Side-chain swaps in an antibody Fv modelled against a bacterial toxin

The starting design was an antibody Fv, a paired heavy chain (HC) and light chain (LC) variable domain, set against a bacterial toxin. All structures and binding effects here are model predictions, so experiments might show something different.

Target sequence: MPKYILSTEAQNSLKGIQKFSKENFGKNRTKLYLEELRKQLKALAENPSLGVVREDLKVGFYSHFTGSHTIYYRIPPEYIDIIDVLHQSMDPSRHISN

Starting design: VH: QVQLQQSGADLVRPGASVKLSCTASGFIFTHYFIHWVKQRPEQGLEWIGRIYPKDGATKYAPKFQDKATLTADTSSNTAYLQLSSLTSEDTAVYYCGRGHHFESWGQGTTLTVSS VL: DIVMTQSQKLMSTSVGDRVSITCKASQIVDIDLAWYQQKPGQSPKPLIYLASSRFTGVPDRFTGSGSGTDFTLTINNVQSDDLADYFCLQADKLPLTFGAGTKLELK

Here is the predicted structure of the unmutated complex.
């Protein structure tokens, strides 16, 4: 029942995270990190209130900080919609539309 | 099953206050915004405001800022709309809704303000 | 405030027809647009969210399209049960605002 859907932007961002992490930290550390991110995405699908309201970005938007990255999402009727996953140093207003 | 059960119809006099209720079931009350709207035949639907039950944070449409007060009681899973200084312009059907997509609506509460 | 305009207040149709109801926003609202059906004495029934996604249980003959400012609800193969008021909602910016509605009736 609880599920999340990755937007095209979120999929591309996760691919970029994987590539950067392999190039800088190696294959094994990257695997563990992506597994942790996936656990956070599943936790959000089970409890969407883990994040904070981000109406400064857009009505109905939320964010959830995971240490190195922040997951941006909204809550349509039957799932959570993962808008993007951005490194903590990035400005979400420049990467998330409207 | 997601449900929003609203309080029954009310008849009140001008100048009084009224508190309308919206009791949630079938979902975790603190996870979703609760919105309120006013409907009159000639005016259509007007958004009054919304509350986030997790922390009680509210936002109001400017025209309702001094008319409406939104509260929530997480122990009873109930959101409230209080309307003050009632006039005939407040005669309407009031709905509560869950989420920014209004994916669930209460059945409506008819408020009649009459002398 | 973002004004949502439904230019047709009343539309006459026949069972089996294809009907398009329009909603125009005074500012860009991206895809944060929903459609509702309402019959007399009843609460609104959700039809479409995020411009084109059907709520659970809504028949395939209801389709939504558009983005930005111009949105359309299309009803294919109109049934007598579809005779109702239809209105849009923008959920991009506060205050949330509704269209005034389009009533669908038989010719």
């Amino acid at each position: 029942m609880p599920k999340y859907i990755l937007s095209t932007e979120a999929q591309n961002s996760l691919k970029g995270i994987q590539k950067f992490s392999k190039e800088n930290f190696g294959k094994n550390r990257t695997k563990l990190y992506l597994e942790e991110l996936r656990k956070q995405l599943k936790a959000l699908a089970e409890n969407p209130s883990l994040g904070v309201v981000r109406e400064d970005l857009k009505v109905g938007f939320y964010s959830h900080f995971t240490g190195s990255h922040t997951i941006y999402y909204r809550i349509p009727p039957e799932y959570i919609d993962i808008i993007d996953v951005l490194h903590q140093s990035m400005d979400p207003s420049r990467h998330i539309s409207n | 099953q997601v449900q929003l059960q609203q309080s029954g119809a009310d008849l009140v006099r001008p100048g009084a206050s009224v508190k309308l209720s919206c009791t949630a079931s079938g979902f975790i009350f603190t996870h979703y915004f609760i919105h309120w709207v006013k409907q009159r035949p000639e005016q259509g639907l007007e958004w009054i405001g919304r509350i986030y039950p997790k922390d009680g944070a509210t936002k109001y449409a400017p025209k309702f800022q001094d008319k409406a007060t939104l509260t929530a009681d997480t122990s009873s899973n109930t959101a409230y709309l209080q309307l003050s200084s009632l006039t005939s312009e407040d005669t309407a059907v009031y709905y509560c809704g869950r989420g920014h997509h209004f994916e669930s609506w209460g059945q409506g509460t008819t408020l009649t303000v009459s002398s | 405030d973002i004004v949502m305009t439904q230019s047709q207040k009343l539309m006459s149709t026949s069972v089996g027809d294809r009907v398009s109801i329009t909603c125009k926003a005074s500012q860009i609202v991206d895809i944060d647009l929903a459609w509702y059906q309402q019959k007399p004495g009843q609460s609104p029934k959700p039809l479409i969210y995020l411009a084109s996604s059907r709520f659970t249980g809504v028949p395939d003959r209801f389709t939504g399209s558009g983005s930005g400012t111009d949105f359309t609800l299309t009803i294919n193969n109109v049934q007598s049960d579809d005779l109702a008021d239809y209105f849009c909602l923008q959920a991009d910016k506060l205050p949330l605002t509704f269209g005034a509605g389009t009533k669908l009736e038989l010719k």

Numbering runs sequentially along each chain, without a standard antibody scheme. Binder residues carry HC or LC, and all others belong to the target.

The Fv sat mostly on target loops. HC His31 hydrogen-bonded to Asn47 and Ser49, HC Lys54 bonded to the Ser49 backbone, and HC Phe33 lay against Val53 and Tyr62. HC Arg50 formed a salt bridge with Glu55. LC Asp30, Asp32 and Asp92 surrounded Lys58, with LC Asp32 also reaching Arg74. Residues from both chains covered Pro76 and Pro77, and LC Thr56 hydrogen-bonded to Glu78. Each variant was built on the running best, initially this design, and compared with it.

HC Y52R/H101M, placed in the starting design, shifted predicted binding favorably. In CDR-H2, HC Tyr52 had rested on Val53. Arginine kept that contact and added hydrogen bonds to the backbone of Ser49 and Gly51, a natural role for a long side chain tipped with hydrogen-bond donors. In CDR-H3, HC His101 had touched Pro76 and Pro77, while methionine found no lasting partner. The new bonds are a plausible source of the gain, but the swaps were not tested separately. Both were carried forward.

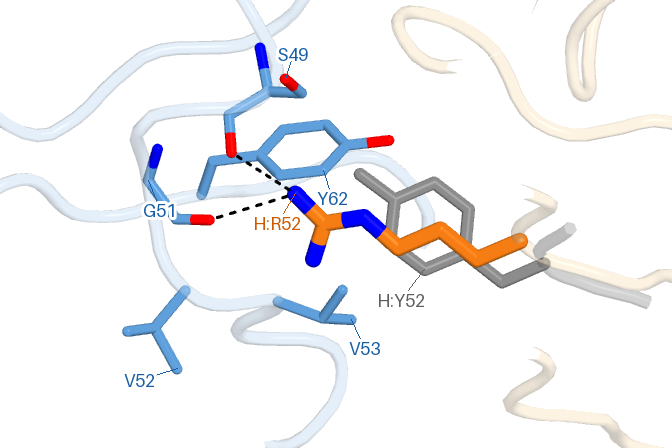
HC Y52R is shown with the old side chain in gray, the new one in orange, and target residues including Ser49, Gly51 and Val53 in blue. The close-ups each come from a single predicted structure, whose polar contacts are dashed; only those that persist from model to model count as bonds in the text.

Predicted affinity following HC H100D, in CDR-H3, turned out lower. The histidine had lain against Val59 and Gly60. Aspartate traded those contacts for a hydrogen bond to Tyr62, and HC Arg52 lost its contact with Val53. In this setting, the new bond apparently did not repay the lost packing. HC His100 stayed.

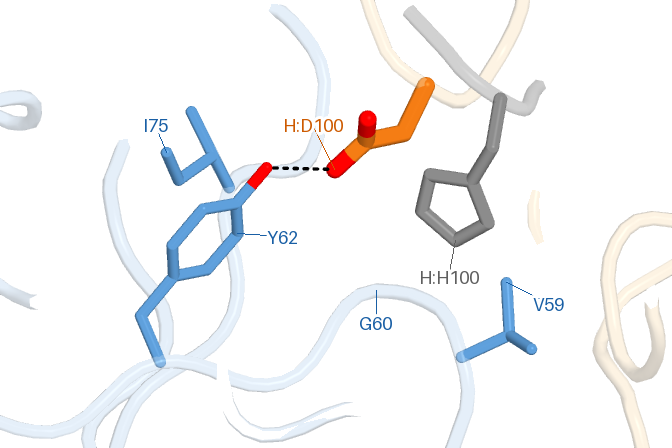
HC H100D is shown with target Val59, Gly60, Tyr62 and Ile75.

Relative to the running best, LC L50G made the Fv a far poorer predicted binder. This CDR-L2 leucine had pressed against Pro76, and with glycine the complex could not be placed reliably. Glycine removes the side chain and loosens the backbone, either of which might have unsettled the loop. The swap was dropped.

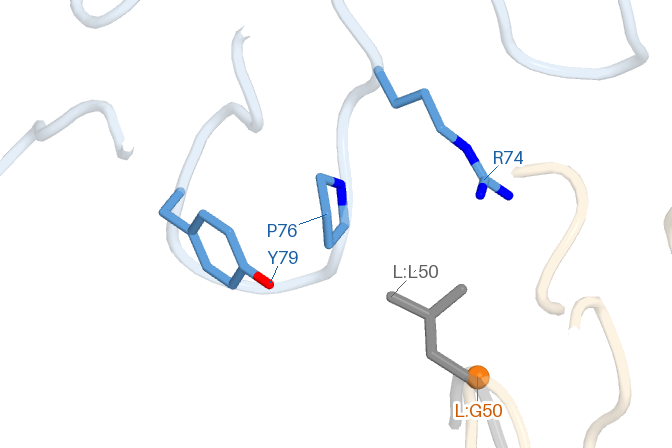
LC L50G is shown with target Arg74, Pro76 and Tyr79.

LC L94V, in CDR-L3, shifted modelled binding sharply for the worse. Leucine had made a hydrophobic contact with Val59, whereas the valine variant gave no trustworthy bound structure. Valine is shorter and branches closer to the backbone, so reach may matter here as well as hydrophobicity. Leucine was retained.

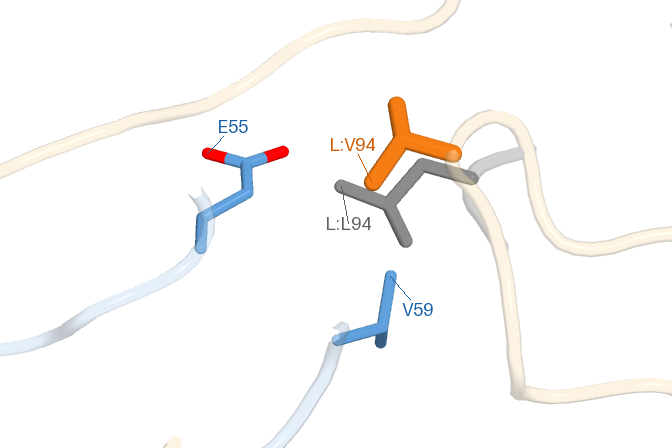
LC L94V is shown with target Glu55 and Val59.

Computed affinity after HC H31F, in CDR-H1, came out higher. Histidine had touched Asn47 and Pro48 and hydrogen-bonded to Asn47. Phenylalanine gave up the bond but kept both contacts. Aromatic rings sit well against proline, and an exposed hydrogen bond often earns little because water competes for it, which may explain the result. This variant became the running best.

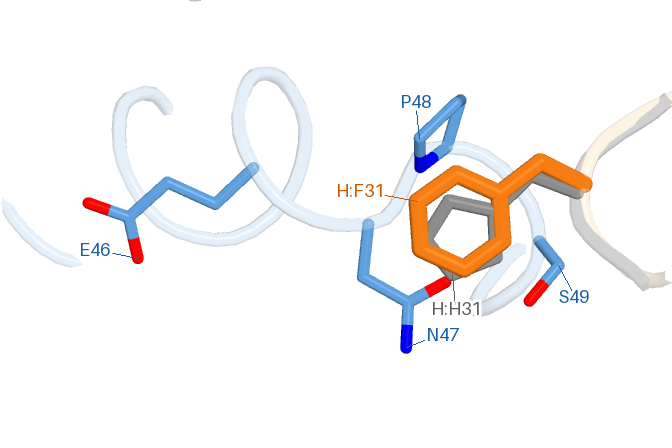
HC H31F is shown with target Glu46, Asn47, Pro48 and Ser49.

Compared with the running best, HC Y32V/R52M made a poorer predicted binder. In CDR-H1, HC Tyr32 had only grazed Ile75, and valine only grazed Tyr62. HC Met52 could not reproduce arginine's bonds to the Ser49 and Gly51 backbone, and merely brushed Val53 and Tyr62. HC Phe31 moved from Asn47 toward Ser49 and Tyr62, gaining a hydrogen bond to the latter through its own backbone, while LC Asp32 lost its salt bridge to Arg74. The lost polar contacts are plausible causes, though neither swap can be blamed alone. Neither was kept.

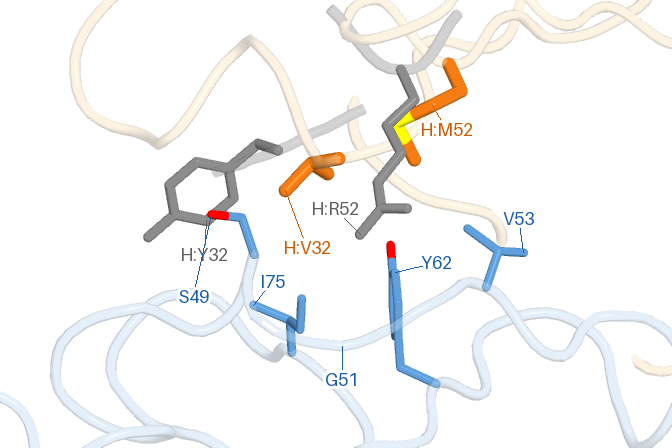
HC Y32V/R52M is shown with target Ser49, Gly51, Val53, Tyr62 and Ile75.

LC Y49W/L96W, placed in the running best, moved predicted binding in a strongly unfavorable direction. LC Tyr49, a framework residue, had lain against Pro77, and LC Leu96 in CDR-L3 had lightly touched Val59. The variant yielded no dependable binding geometry. Two tryptophans may have been too bulky, but their separate effects are unknown. Both were discarded.

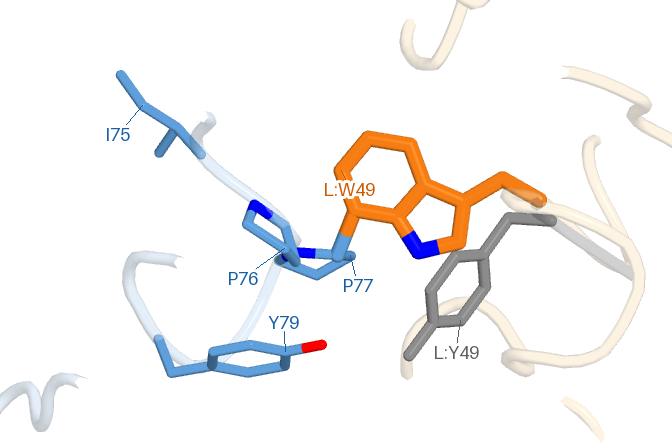
LC Y49W is shown with target Ile75, Pro76, Pro77 and Tyr79.

Predicted affinity following HC H100D, now in the design carrying HC Phe31, turned out far lower. Histidine had again rested on Val59 and Gly60, and this time the aspartate variant could not be positioned with confidence. That left no new contacts to explain the larger loss. Histidine remained.

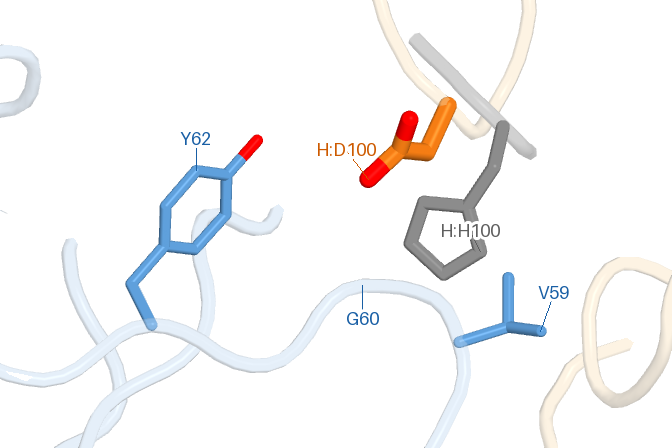
HC H100D is shown with target Val59, Gly60 and Tyr62.

Relative to the running best, LC Y49V produced a much poorer binder in the model. The tyrosine ring had covered Pro77, and with valine no reliable complex emerged. A short branched side chain probably cannot replace that broad, flat surface. Tyrosine was kept.

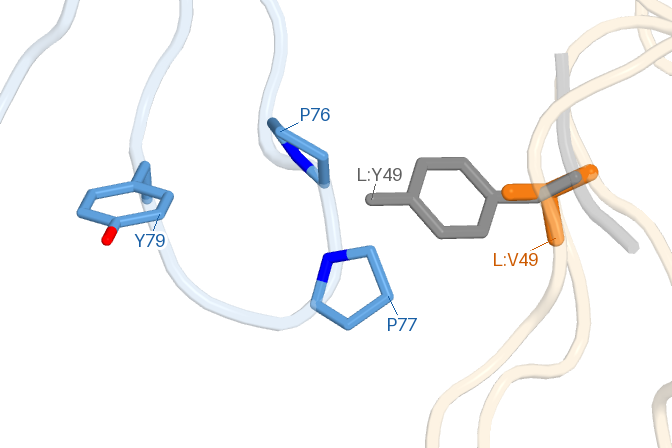
LC Y49V is shown with target Pro76, Pro77 and Tyr79.

LC A91L, in CDR-L3, shifted predicted binding favorably. Alanine and leucine alike made only glancing contact with Val59, so direct contacts do not explain the gain. Elsewhere, HC Met101 settled against Pro76, and LC Asp32 lost its packing against Lys58. The larger side chain may have acted indirectly by adjusting neighboring loops. It joined the running best.

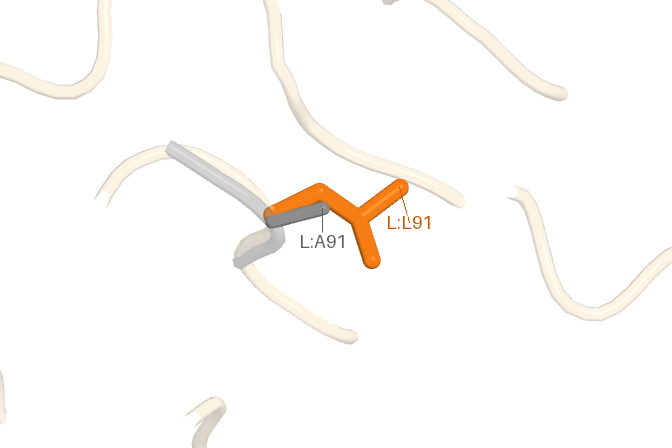
LC A91L is shown with no target residue near enough to be drawn.

Modelled affinity following HC H100S/LC D92E was essentially unchanged. HC His100 had touched Val59 and Gly60 and bonded to the Val59 backbone, while serine bonded to the Ile75 backbone instead. In CDR-L3, LC Glu92 preserved aspartate's salt bridge to Lys58 and added packing against it. LC Leu50 lost contact with Arg74. Both swaps may have been neutral, or their effects may have cancelled. Neither was carried forward.

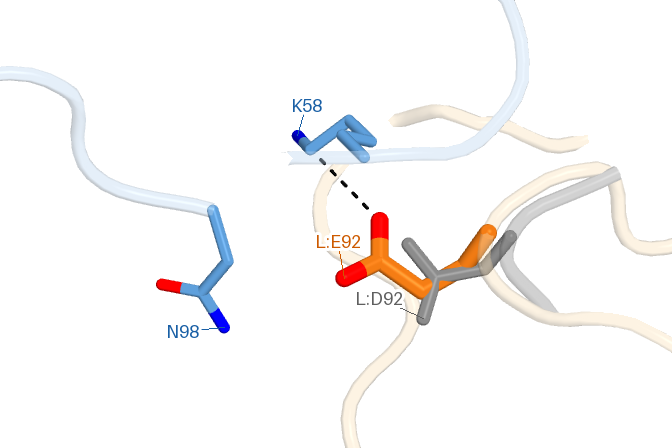
LC D92E is shown with target Lys58 and Asn98.

Against the running best, HC F31W/LC Y49F made a weaker predicted binder. HC Phe31 had touched Asn47, Pro48 and Ser49. Tryptophan touched Glu46, Asn47 and Pro48 and hydrogen-bonded to Asn47, while LC Phe49 lay against Pro77 as tyrosine had. These contacts offer no clear reason for the loss, which could have come from the larger ring, the missing hydroxyl or both. The pair was dropped.

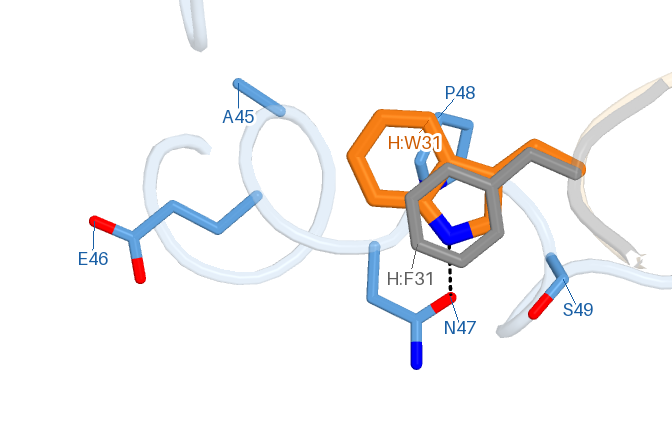
HC F31W is shown with target Glu46, Asn47, Pro48 and Ser49.

HC H100D, placed in the running best that now held LC Leu91, shifted predicted binding favorably. Aspartate gave up histidine's contacts with Val59 and Gly60, including the backbone bond, and both hydrogen-bonded to Tyr62 and lay against it. HC Tyr32 gained contacts with Pro48 and Ile75, although LC Leu50 lost its contact with Arg74. Only LC A91L distinguished this background from the one in which the swap had fared far worse. That leucine may have let CDR-H3 accommodate aspartate, though variability between predictions could also contribute. HC Asp100 was carried forward.

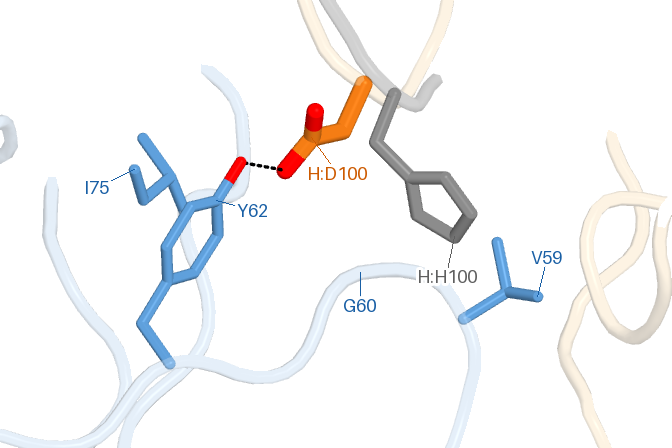
HC H100D is shown with target Val59, Gly60, Tyr62 and Ile75.

Computed affinity after LC L50M stayed about the same. Leucine by now only skimmed Arg74 and Pro76, and methionine made fuller contact with Pro76. Together with the glycine result, this suggests that the position needs some hydrophobic bulk but tolerates different shapes. Leucine stayed.

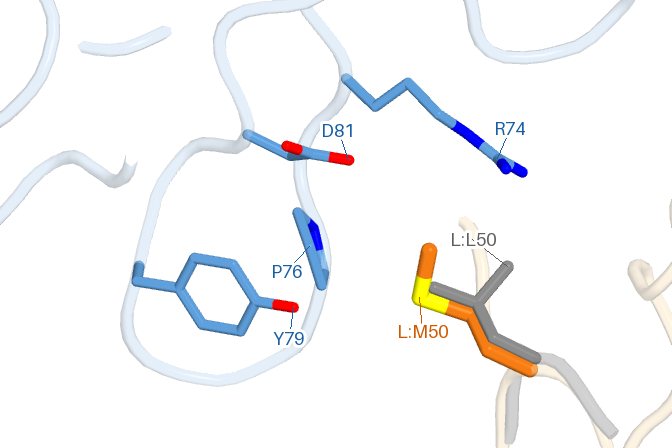
LC L50M is shown with target Arg74, Pro76 and Tyr79.

Relative to the running best, HC F31Y made a roughly equivalent predicted binder. Both rings rested on Asn47 and Pro48, and the added hydroxyl made no hydrogen bond to the target. The shared six-membered ring seems to be what mattered. Phenylalanine was retained.

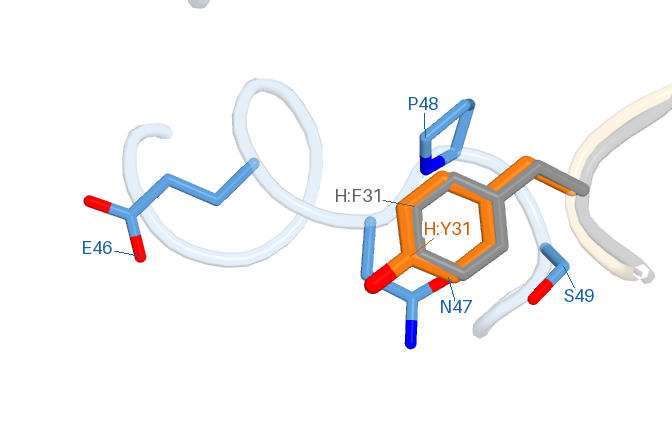
HC F31Y is shown with target Asn47, Pro48 and Ser49.

HC R50K/LC D30N, placed in the running best, moved modelled binding in a favorable direction. In CDR-H2, lysine maintained arginine's salt bridge to Glu55. In CDR-L1, asparagine gave up aspartate's salt bridge to Lys58 and only brushed Lys58 and Asn98. With LC Asp32 and Asp92 already serving that lysine, a third acid may have been redundant. The contacts do not establish why the pair helped or which swap was responsible. Both were carried forward.

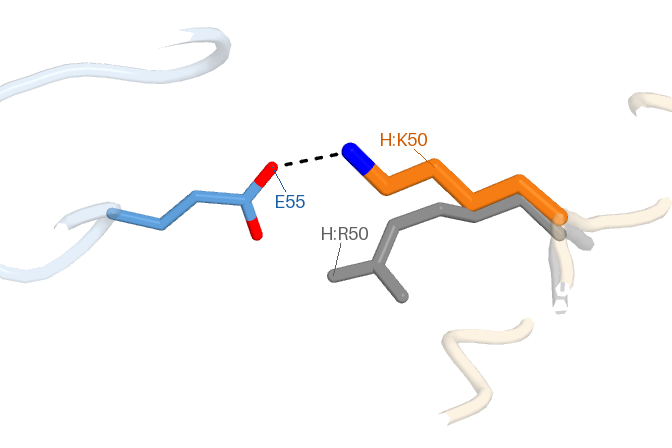
HC R50K is shown with target Glu55.

Predicted affinity following LC D92S turned out about unchanged. Aspartate had formed a salt bridge with Lys58, whereas serine made only faint contact with Val59. That bridge seems to have added little, perhaps because LC Asp32 also paired with the lysine. LC Asp92 stayed.

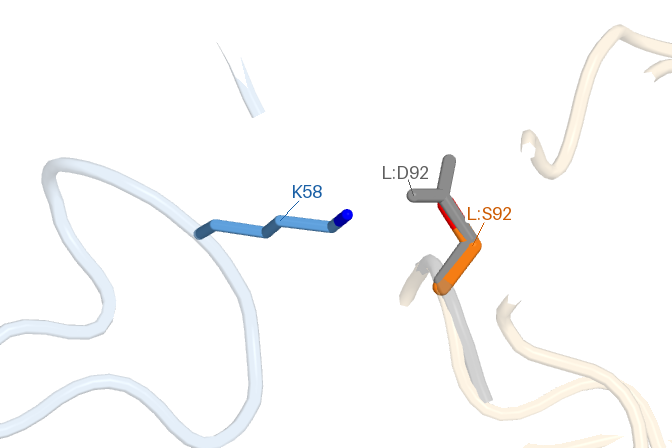
LC D92S is shown with target Lys58.

The best design overall combined HC H31F/R50K/Y52R/H100D/H101M with LC D30N/A91L. It was predicted to bind far better than the start, and its interface was modelled with confidence.

Final design: VH: QVQLQQSGADLVRPGASVKLSCTASGFIFTFYFIHWVKQRPEQGLEWIGKIRPKDGATKYAPKFQDKATLTADTSSNTAYLQLSSLTSEDTAVYYCGRGDMFESWGQGTTLTVSS VL: DIVMTQSQKLMSTSVGDRVSITCKASQIVNIDLAWYQQKPGQSPKPLIYLASSRFTGVPDRFTGSGSGTDFTLTINNVQSDDLADYFCLQLDKLPLTFGAGTKLELK

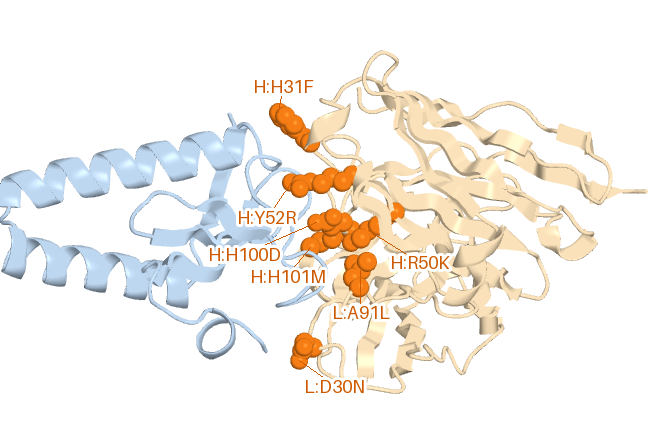
The final complex is shown with the target in pale blue, the binder in pale orange and the side chains that differ from the start as orange spheres.

Against this target, the predictions favor hydrophobic cover for its prolines and valines. That means phenylalanine or tyrosine at HC 31 against Asn47 and Pro48, tyrosine at LC 49 over Pro76 and Pro77, leucine or methionine beside it at LC 50, and leucine at LC 94 against Val59. HC Phe33 and LC Phe55 supplied further cover but were never varied. Leucine at LC 91 was favored despite little direct contact.

Among polar contacts, the favored designs had arginine at HC 52 bonding to the Ser49 and Gly51 backbone, and a positive charge at HC 50 facing Glu55. They kept the untested LC Asp32 beside Lys58 and Arg74, while the acids at LC 30 and LC 92 each appeared dispensable. Aspartate at HC 100, bonded to Tyr62, was favored only with LC Leu91 present.

The predictions argue most strongly against shrinking LC Tyr49, Leu50 or Leu94. They also give reason for caution with tryptophan at HC 31, LC 49 or LC 96 and with replacing HC Arg52, although those changes were tested only in pairs.